Reshaping a minibinder against a Thiomicrospira toxin

The starting design is a 94-residue minibinder that lays its second helix across a toxin from Thiomicrospira, with its first and third helices touching the target on either side. Every structure and outcome here reflects how a structure prediction model sees the interface, and none comes from an experiment.

The target, which may be one domain of the toxin: MKIELSPKAQEDLSYIWDYTYHQWGTMQAETYVRNIWHAIESLKSSYNSSQSIDFVRAGYRKIQTGSHVIFFKQASDTITVIRILHQQMDISRHLSTDL

The starting design: SGNLLARLKNLIKRVKAAIKKHPEYEDLMTDQLLQLDVMIMQLKQIEKDLKTGDEKKKKKAKKRLKSLKKNIKIMEKAVEENEEELEEIEKANQ

Predicted starting complex, target first:
Amino acid sequence: MKIELSPKAQEDLSYIWDYTYHQWGTMQAETYVRNIWHAIESLKSSYNSSQSIDFVRAGYRKIQTGSHVIFFKQASDTITVIRILHQQMDISRHLSTDL
Amino acid sequence: SGNLLARLKNLIKRVKAAIKKHPEYEDLMTDQLLQLDVMIMQLKQIEKDLKTGDEKKKKKAKKRLKSLKKNIKIMEKAVEENEEELEEIEKANQ
Repeated sequence: MKIELSPKAQEDLSYIWDYTYHQWGTMQAETYVRNIWHAIESLKSSYNSSQSIDFVRAGYRKIQTGSHVIFFKQASDTITVIRILHQQMDISRHLSTDL
Repeated sequence: SGNLLARLKNLIKRVKAAIKKHPEYEDLMTDQLLQLDVMIMQLKQIEKDLKTGDEKKKKKAKKRLKSLKKNIKIMEKAVEENEEELEEIEKANQ
């Protein structure tokens, strides 16, 4: 079982680190990001206990960690993390609207 | 608030239909679907907080509900604009 992060999920993680760092400093940012990474790694053994969101997008699942939701899917032997979004995100600032 | 859930689910159905017709935009529209799922999560937390005996949580939940209603309208407009743009692209390809 392999784990991959999409380019957008990598950017999400970088943004989370930057935001947390500016709010609470380096130690909080490192701890919070490490906890997200631990939750992602736990999917290797706990994938089937995650919540399905098939109505939203078939084959996608989610878990929560801290104030974030981790969206992912599995294809073959690979779990791909698609996005890591804040539960309280201001949709008007992060809306994906351009075609 | 049950009305809001129906609106969010309708938006999800509309975005999924657009992906099916125009798979070249799948990445962008999948992002919209995940954002809509977050909005449903926000609505469920708001509904839970409105039922609490904690008046500070209720007051915060009412503010978040007002913001969520505004964001649902913004997303509805964005989805409508995407549908209109895709229809124009379809006509140009005829």

On the binder's helix 2, Leu33, Leu34, Val38 and Met41 cover a surface that includes the target's Val56, Val69, Phe71 and Leu85. The same helix uses Glu26, Asp31 and Asp37 to form salt bridges. Helix 1 leans on the target's Phe55, while helix 3 follows the target's tail from Ile91 to Leu99. Each design below is compared with the parent sequence, meaning the best design up to that point.

Would Q32D leave the binder holding the target any differently from the parent sequence?

Result: No, predicted binding is essentially the same. The binder's Gln32, on helix 2, rests against the target's Ser96 and hydrogen bonds to its backbone. The shorter aspartate finds no lasting partner, and binder Ala78 also loses touch with target Thr97. These contacts appear dispensable, but with nothing gained, the parent sequence stays.

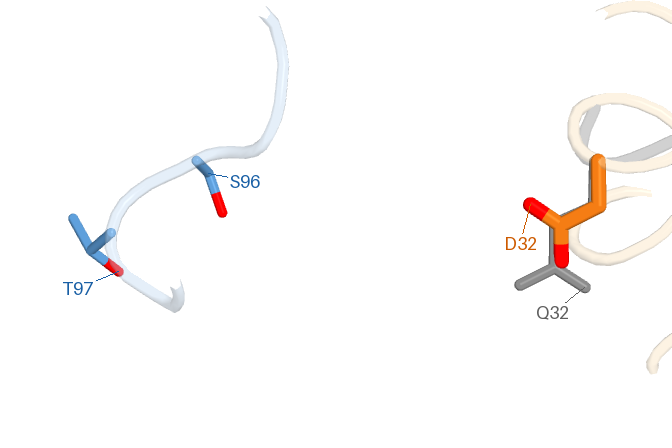
Q32D beside target Ser96 and Thr97, with the old side chain in gray, the new one in orange and target residues in blue. Each close-up shows one of several predicted models, with close polar atoms joined by dashes; some don't hold up in repeat predictions, and the text doesn't count them.

Is V38Y deleterious to binding of the target?

Result: Yes, it is predicted to be severely deleterious. Val38, on the binder's helix 2, nestles among the target's Phe71, Leu85, Gln87 and Met89. With tyrosine there, the model cannot place the binder reliably. A space that suits a small, branched hydrophobic side chain probably has no room for a large ring, and valine stays.

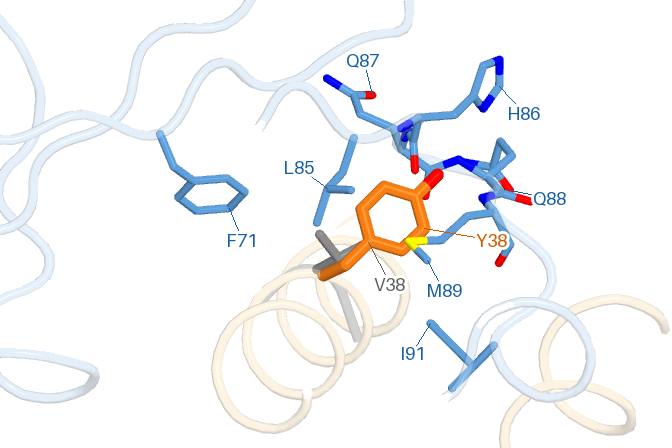
V38Y overlaid on the parent pose, among target Phe71, Leu85, Gln87 and Met89.

Is there any binding benefit from L33H?

Result: None. It is a major predicted liability. The binder's Leu33, also on helix 2, lies against the target's Val56 and Arg57, and the histidine design has no dependable docking position. Leucine can cover both a valine and the hydrocarbon stem of an arginine, a job that a rigid, polar ring likely does poorly. The mutation is dropped.

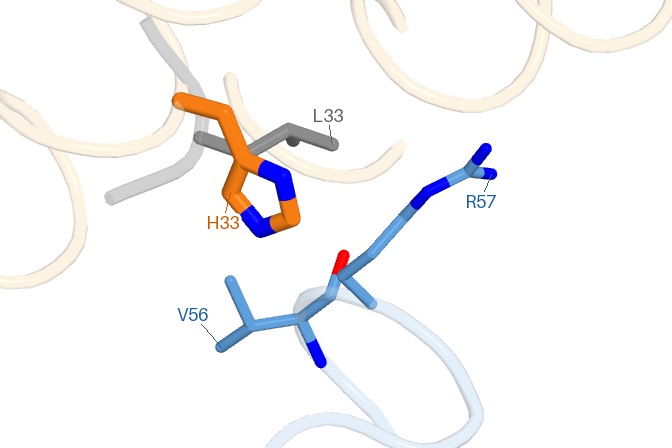
L33H overlaid on the parent pose, next to target Val56 and Arg57.

What does E26Q+Q35S do to binding?

Result: It greatly impairs predicted binding. On helix 2, the binder's Glu26 forms a salt bridge with target Arg57, and its Gln35 hydrogen bonds to the backbone of target His94 and Ser96. Afterward, no convincing complex emerges. Glutamine lacks the charge for the bridge and serine may be too short for the backbone bonds, so either or both could be responsible. Neither is kept.

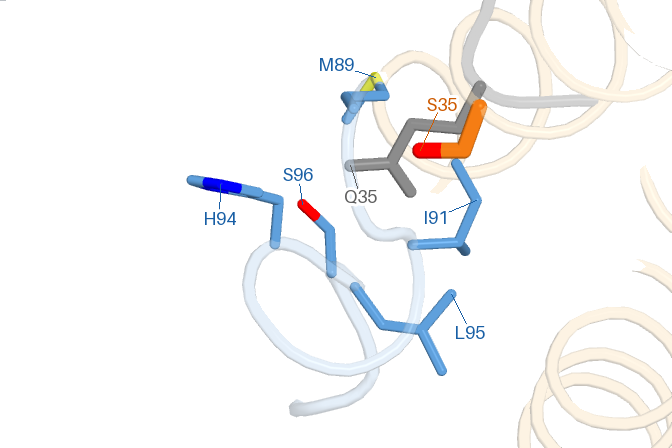
Q35S overlaid on the parent pose, near target Met89, Ile91, His94 and Ser96.

Is binding to the target lower or higher after N71H?

Result: Much lower, by the prediction. Asn71, on the binder's helix 3, sits against the target's Ile91. With histidine, the binder's placement becomes uncertain. The ring may fit badly where a compact amide sits comfortably, though that single contact does not explain so large a drop. The parent sequence stands.

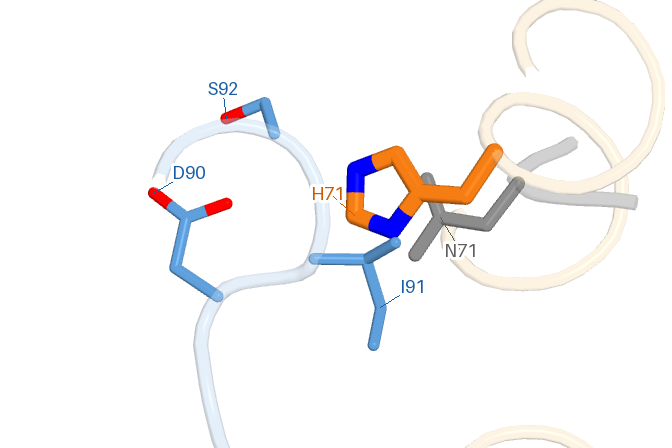
N71H beside target Asp90, Ile91 and Ser92.

With N71V, does the binder become less sticky toward the target?

Result: Yes, it is predicted to be far less sticky. Valine might seem a natural neighbor for the target's Ile91, yet the model again finds no arrangement it trusts. Since both a polar ring and a small hydrophobic group fail here, the particular shape and hydrogen bonding ability of the binder's Asn71 may matter. Asparagine remains.

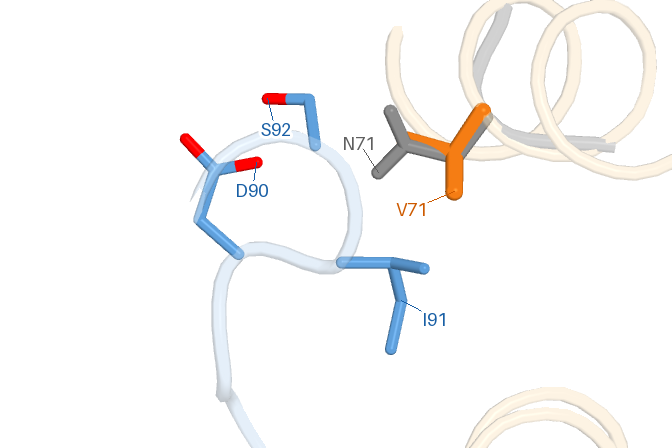
N71V overlaid on the parent pose, with target Asp90, Ile91 and Ser92.

Would I19V+D31E make the binder bind any differently from the parent sequence?

Result: Yes, it is expected to bind far more weakly. The binder's Ile19, on helix 1, only grazes target Arg57. Its Asp31, on helix 2, forms salt bridges with target Lys8 and Arg83 and a hydrogen bond with target Ser96. The double mutant has no settled placement. Glutamate's extra carbon could push the charge out of that network, but the two mutations are not tested apart, and both are discarded.

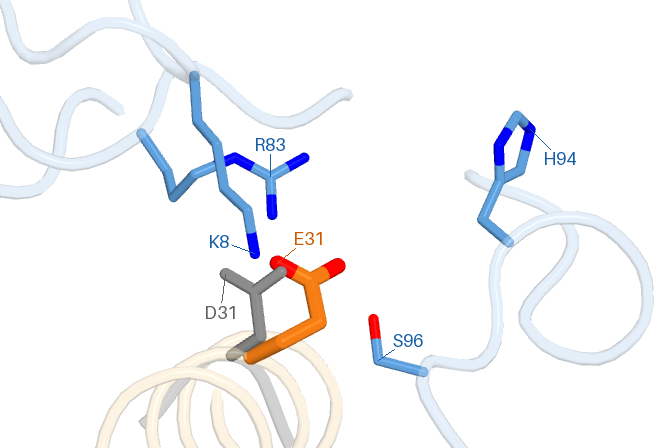
D31E overlaid on the parent pose, among target Lys8, Arg83, His94 and Ser96.

Is M41V harmful to binding?

Result: Yes, the predicted harm is large. Met41, on the binder's helix 2, stretches across the target's Lys62, Gln64 and Val69. With valine, the model loses confidence in the complex. A short, branched side chain probably cannot span the surface that flexible methionine covers, and valine is also less comfortable in a helix. Methionine stays.

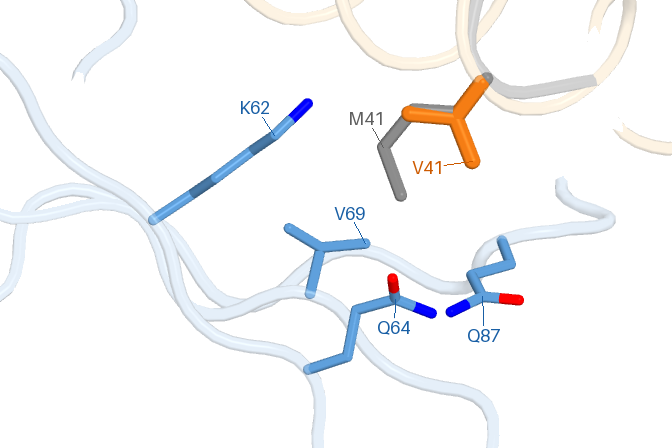
M41V overlaid on the parent pose, facing target Lys62, Gln64, Val69 and Gln87.

Does Q32N+Q35F bring any binding benefit?

Result: None. The pair is a serious liability in the model. Both glutamines on the binder's helix 2 hydrogen bond to the target's backbone, Gln32 at Ser96 and Gln35 at His94 and Ser96. The new design cannot be docked with any certainty. Phenylalanine cannot make those bonds, and the tolerance of Q32D casts suspicion on Q35F, though this design does not isolate it. Neither mutation carries forward.

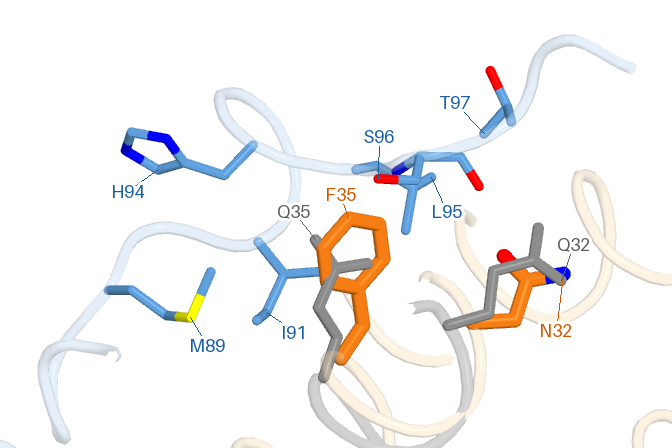
Q32N+Q35F overlaid on the parent pose, with target Met89, Ile91 and His94 through Thr97.

What effect does Q35H have on binding?

Result: It sharply impairs modelled binding. This time the binder's Gln35 changes alone, and that is enough to leave the complex ill defined. Histidine can form hydrogen bonds, but its ring may not reach the backbone of target His94 and Ser96 as glutamine does in this parent sequence. The mutation is set aside.

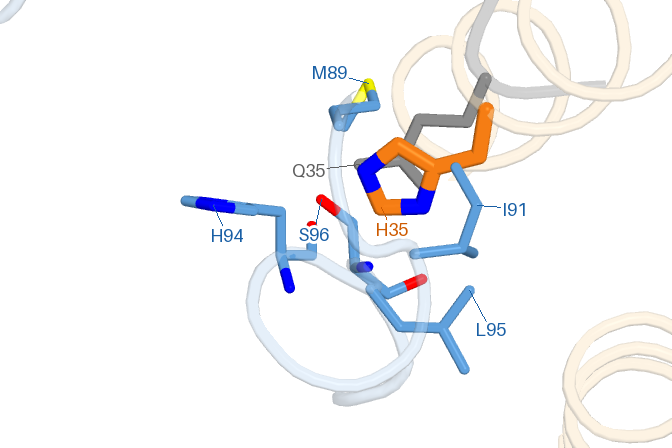
Q35H overlaid on the parent pose, near target Ile91, His94, Leu95 and Ser96.

Is binding lower or higher after Q42D?

Result: Higher, the model predicts. Gln42, on the binder's helix 2, hydrogen bonds to the backbone of target Gln87 and Met89, whereas aspartate simply rests against Gln87. Elsewhere, binder Asp27 gains a salt bridge with target Arg57, binder Thr30 meets that same arginine, and binder Leu34 reaches target Val56. In exchange, the binder's Lys9 and Ile12 lose the target's Phe55 and Val56, respectively, and its Gln32 loses the bond to the target's Ser96 backbone.

The local contacts do not explain the gain. The shorter side chain may let helix 2 settle more favorably along its length. Q42D joins the parent sequence.

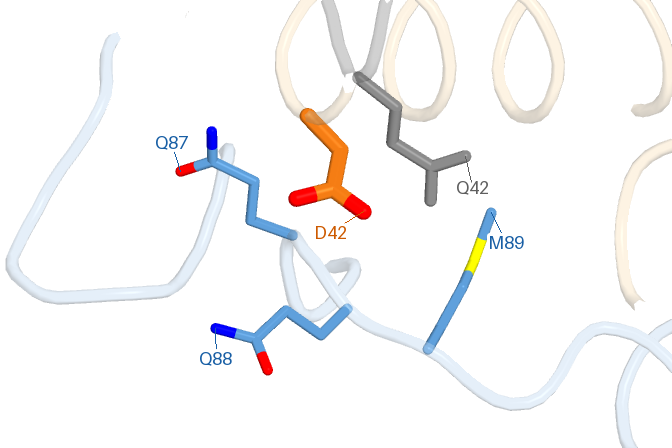
Q42D beside target Gln87, Gln88 and Met89.

Does L33K make the binder less sticky toward the target?

Result: Yes, much less sticky in the prediction. The binder's Leu33 now rests on target Val56, and lysine leaves the model without a credible binding position. It would put a positive charge on a hydrophobic patch near the target's Arg57. Together with L33H, this suggests that the site needs a nonpolar side chain, and leucine is retained.

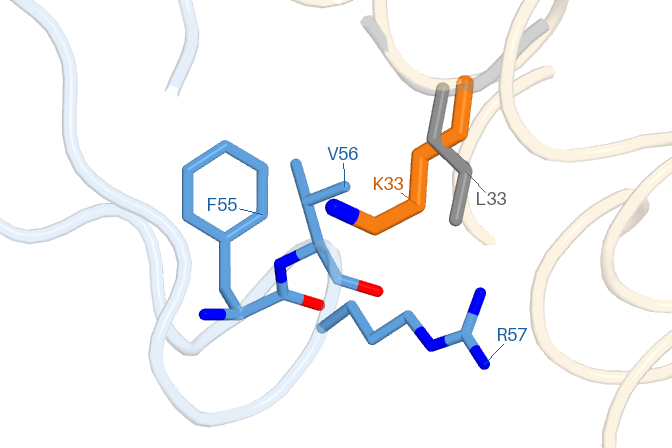
L33K overlaid on the parent pose, by target Phe55, Val56 and Arg57.

Would N82H change how the binder holds the target?

Result: Yes, it is predicted to hold more strongly. Asn82, on the binder's helix 3, touches the target's last residue, Leu99. Histidine preserves that contact and adds a hydrogen bond to the backbone of target Ser96. Its longer reach plausibly secures the tail at a second point. The parent sequence now carries Q42D+N82H.

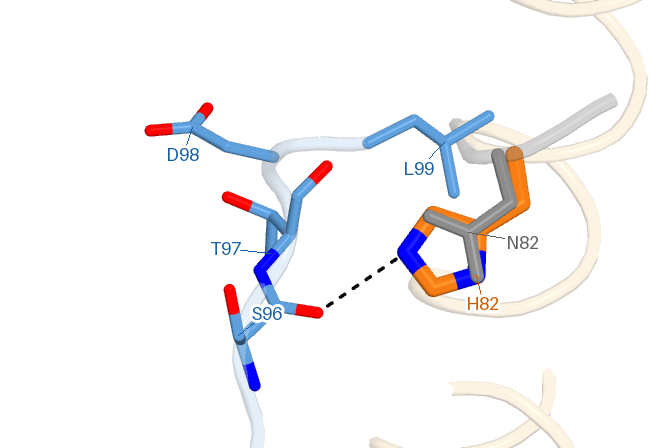
N82H alongside target Ser96, Thr97, Asp98 and Leu99.

Is T30D deleterious to binding?

Result: Yes, strongly so in the model. Thr30, on the binder's helix 2, lies against the target's Arg57 and Tyr60, and the aspartate design yields no trustworthy pose. An acid near arginine looks attractive, but it lacks threonine's methyl group and may be costly to shield from water beside the tyrosine ring. Threonine stays.

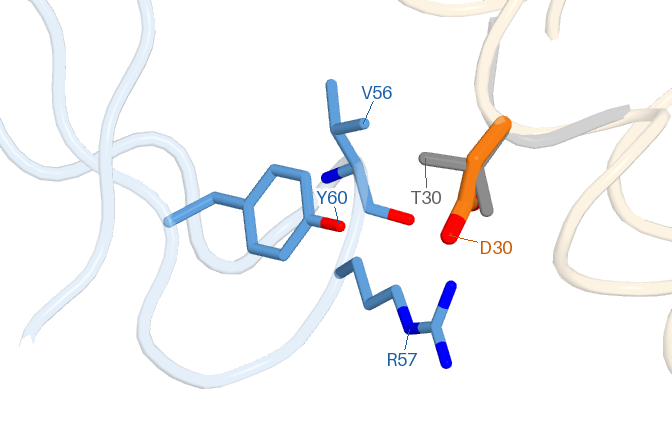
T30D overlaid on the parent pose, with target Val56, Arg57 and Tyr60.

Is there any binding benefit from Q35Y?

Result: Yes, a predicted benefit. In the current parent sequence, the binder's Gln35 no longer makes its original backbone hydrogen bonds and just touches target Met89 and Ile91. Tyrosine keeps both neighbors, adds the target's Arg83, Leu85, His94 and Leu95, and hydrogen bonds to that arginine. The ring seems to fill a largely hydrophobic hollow while offering a polar tip.

Serine, phenylalanine and histidine appear here only in designs made from the starting sequence, where glutamine has a different job. Their poor showing could therefore reflect the surroundings as well as the side chain. Q35Y is carried forward.

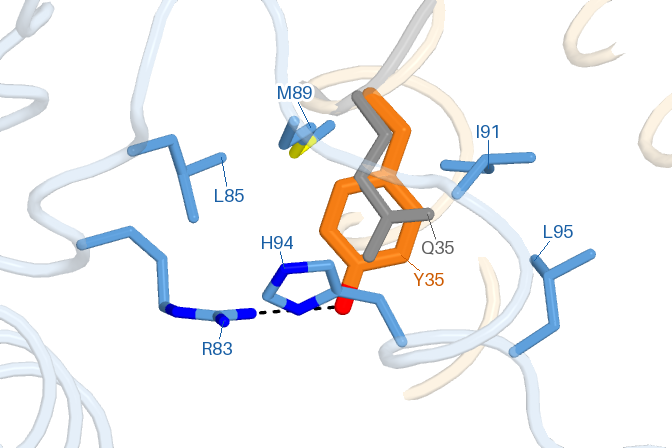
Q35Y among target Arg83, Leu85, Met89, Ile91, His94 and Leu95.

What does T30D do to binding with Q35Y in place?

Result: It again greatly impairs predicted binding. This time there is a pose to inspect. The binder's Asp30 forms a salt bridge with target Arg57 but gives up threonine's contact with target Tyr60, and binder Asp27 loses its own bridge to that arginine. Binder Leu34 also leaves target Val56, while binder Asp37 shifts from target Phe55 to Val56. The new bridge apparently just replaces an existing one at the expense of packing, so Thr30 remains.

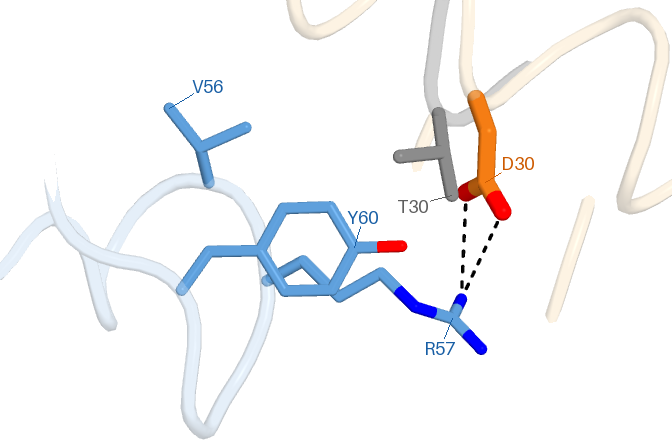
T30D beside target Val56, Arg57 and Tyr60.

Is binding lower or higher after K16Q+E85Q?

Result: Computed binding is higher. On the binder's helix 1, Gln16 makes the same hydrogen bond to the backbone of target Phe55 as lysine does. On its helix 3, Glu85 touches target Leu99 but sits near another negative charge, target Asp98. Gln85 keeps the contact, removes the like-charge pairing and hydrogen bonds to the backbone of target Thr97 and Leu99. That offers a plausible explanation, although neither mutation is tested alone and the gain belongs to the pair. Both enter the parent sequence.

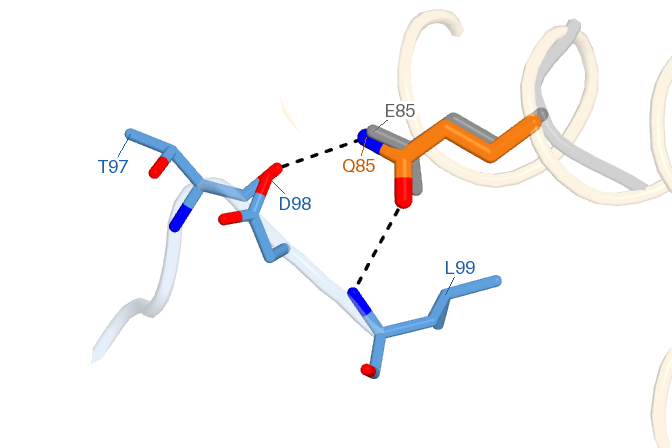
E85Q next to target Thr97, Asp98 and Leu99.

With L28K, does the binder become less sticky toward the target?

Result: No, it is predicted to be about equally sticky. Leu28, early in the binder's helix 2, now only brushes target Leu99. Lysine lies against that residue and hydrogen bonds to the backbone of target Asp98. The bond may barely repay the cost of pinning down a flexible, well-hydrated side chain. The parent sequence keeps leucine.

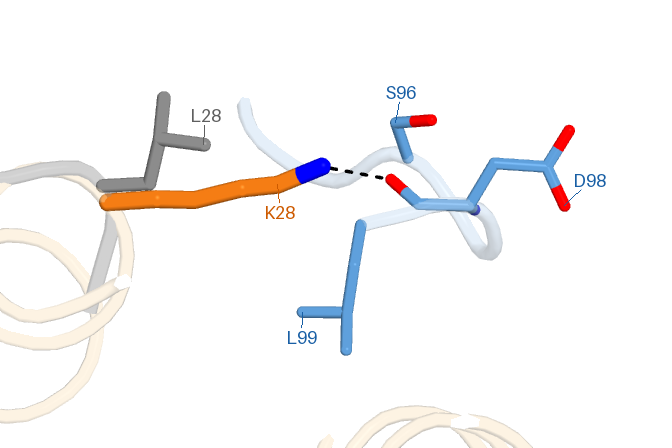
L28K near target Ser96, Asp98 and Leu99.

Would R64N leave the binder binding any differently from the parent sequence?

Result: No, the model sees essentially no difference. Arg64, on the binder's helix 3, touches target Gln88, and so does asparagine. Binder Asp42 also gains hydrogen bonds to target Gln87 and to both the side chain and backbone of target Gln88. Such bonds may merely replace those these polar groups would make with water. The mutation is not adopted.

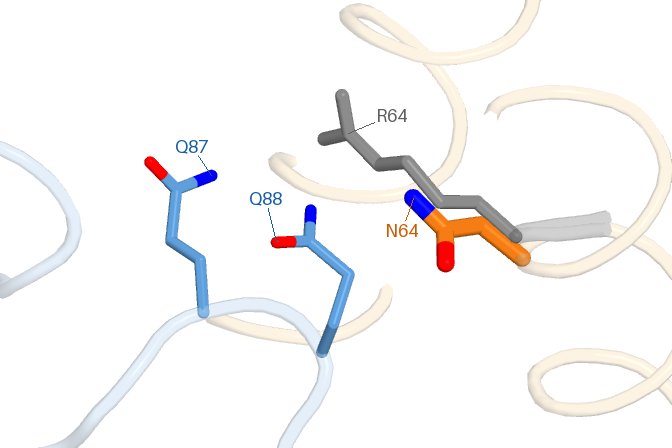
R64N beside target Gln87 and Gln88.

The best design overall carries K16Q+Q35Y+Q42D+N82H+E85Q. It is predicted to bind far better than the starting design, with a confidently modelled interface.

Its sequence: SGNLLARLKNLIKRVQAAIKKHPEYEDLMTDQLLYLDVMIMDLKQIEKDLKTGDEKKKKKAKKRLKSLKKNIKIMEKAVEEHEEQLEEIEKANQ

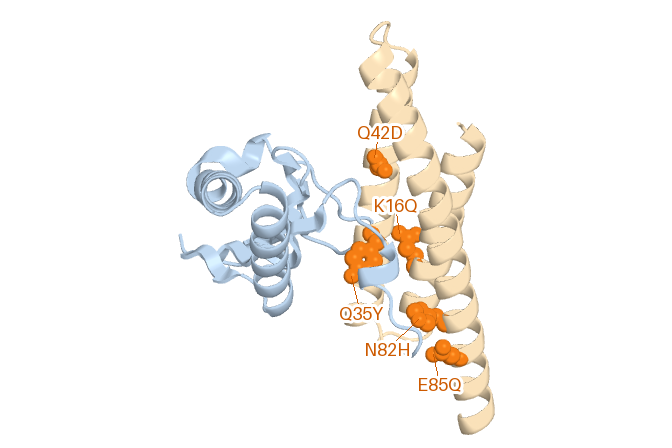
The whole final complex, with the target in pale blue, the binder in pale orange and the side chains that differ from the start as orange spheres.

For this target, the predictions favor a central helix with closely fitted nonpolar side chains. The binder's Leu33 and Leu34 cover target Val56, its small Val38 fits against target Phe71 and Leu85, and its long Met41 reaches target Val69. In the later designs, binder position 35 does well with tyrosine, which combines broad packing with a hydrogen bond to target Arg83. Around this core, binder acids meet target bases: Glu26 and Asp27 with Arg57, Asp31 with Lys8 and Arg83, and Asp37 with Lys62. Aspartate is also favored over glutamine at binder position 42.

Along the target's tail, the predictions favor neutral polar side chains that can both pack and hydrogen bond to backbone, as the binder's Asn71, His82 and Gln85 do. They disfavor a bulky ring at binder position 38, a short branch at 41, polar or charged groups at 33, aspartate at 30, and histidine or valine at 71. Positions 28, 32 and 64 tolerate the single mutations tried without benefiting, so an extra hydrogen bond alone is no assurance of better predicted binding.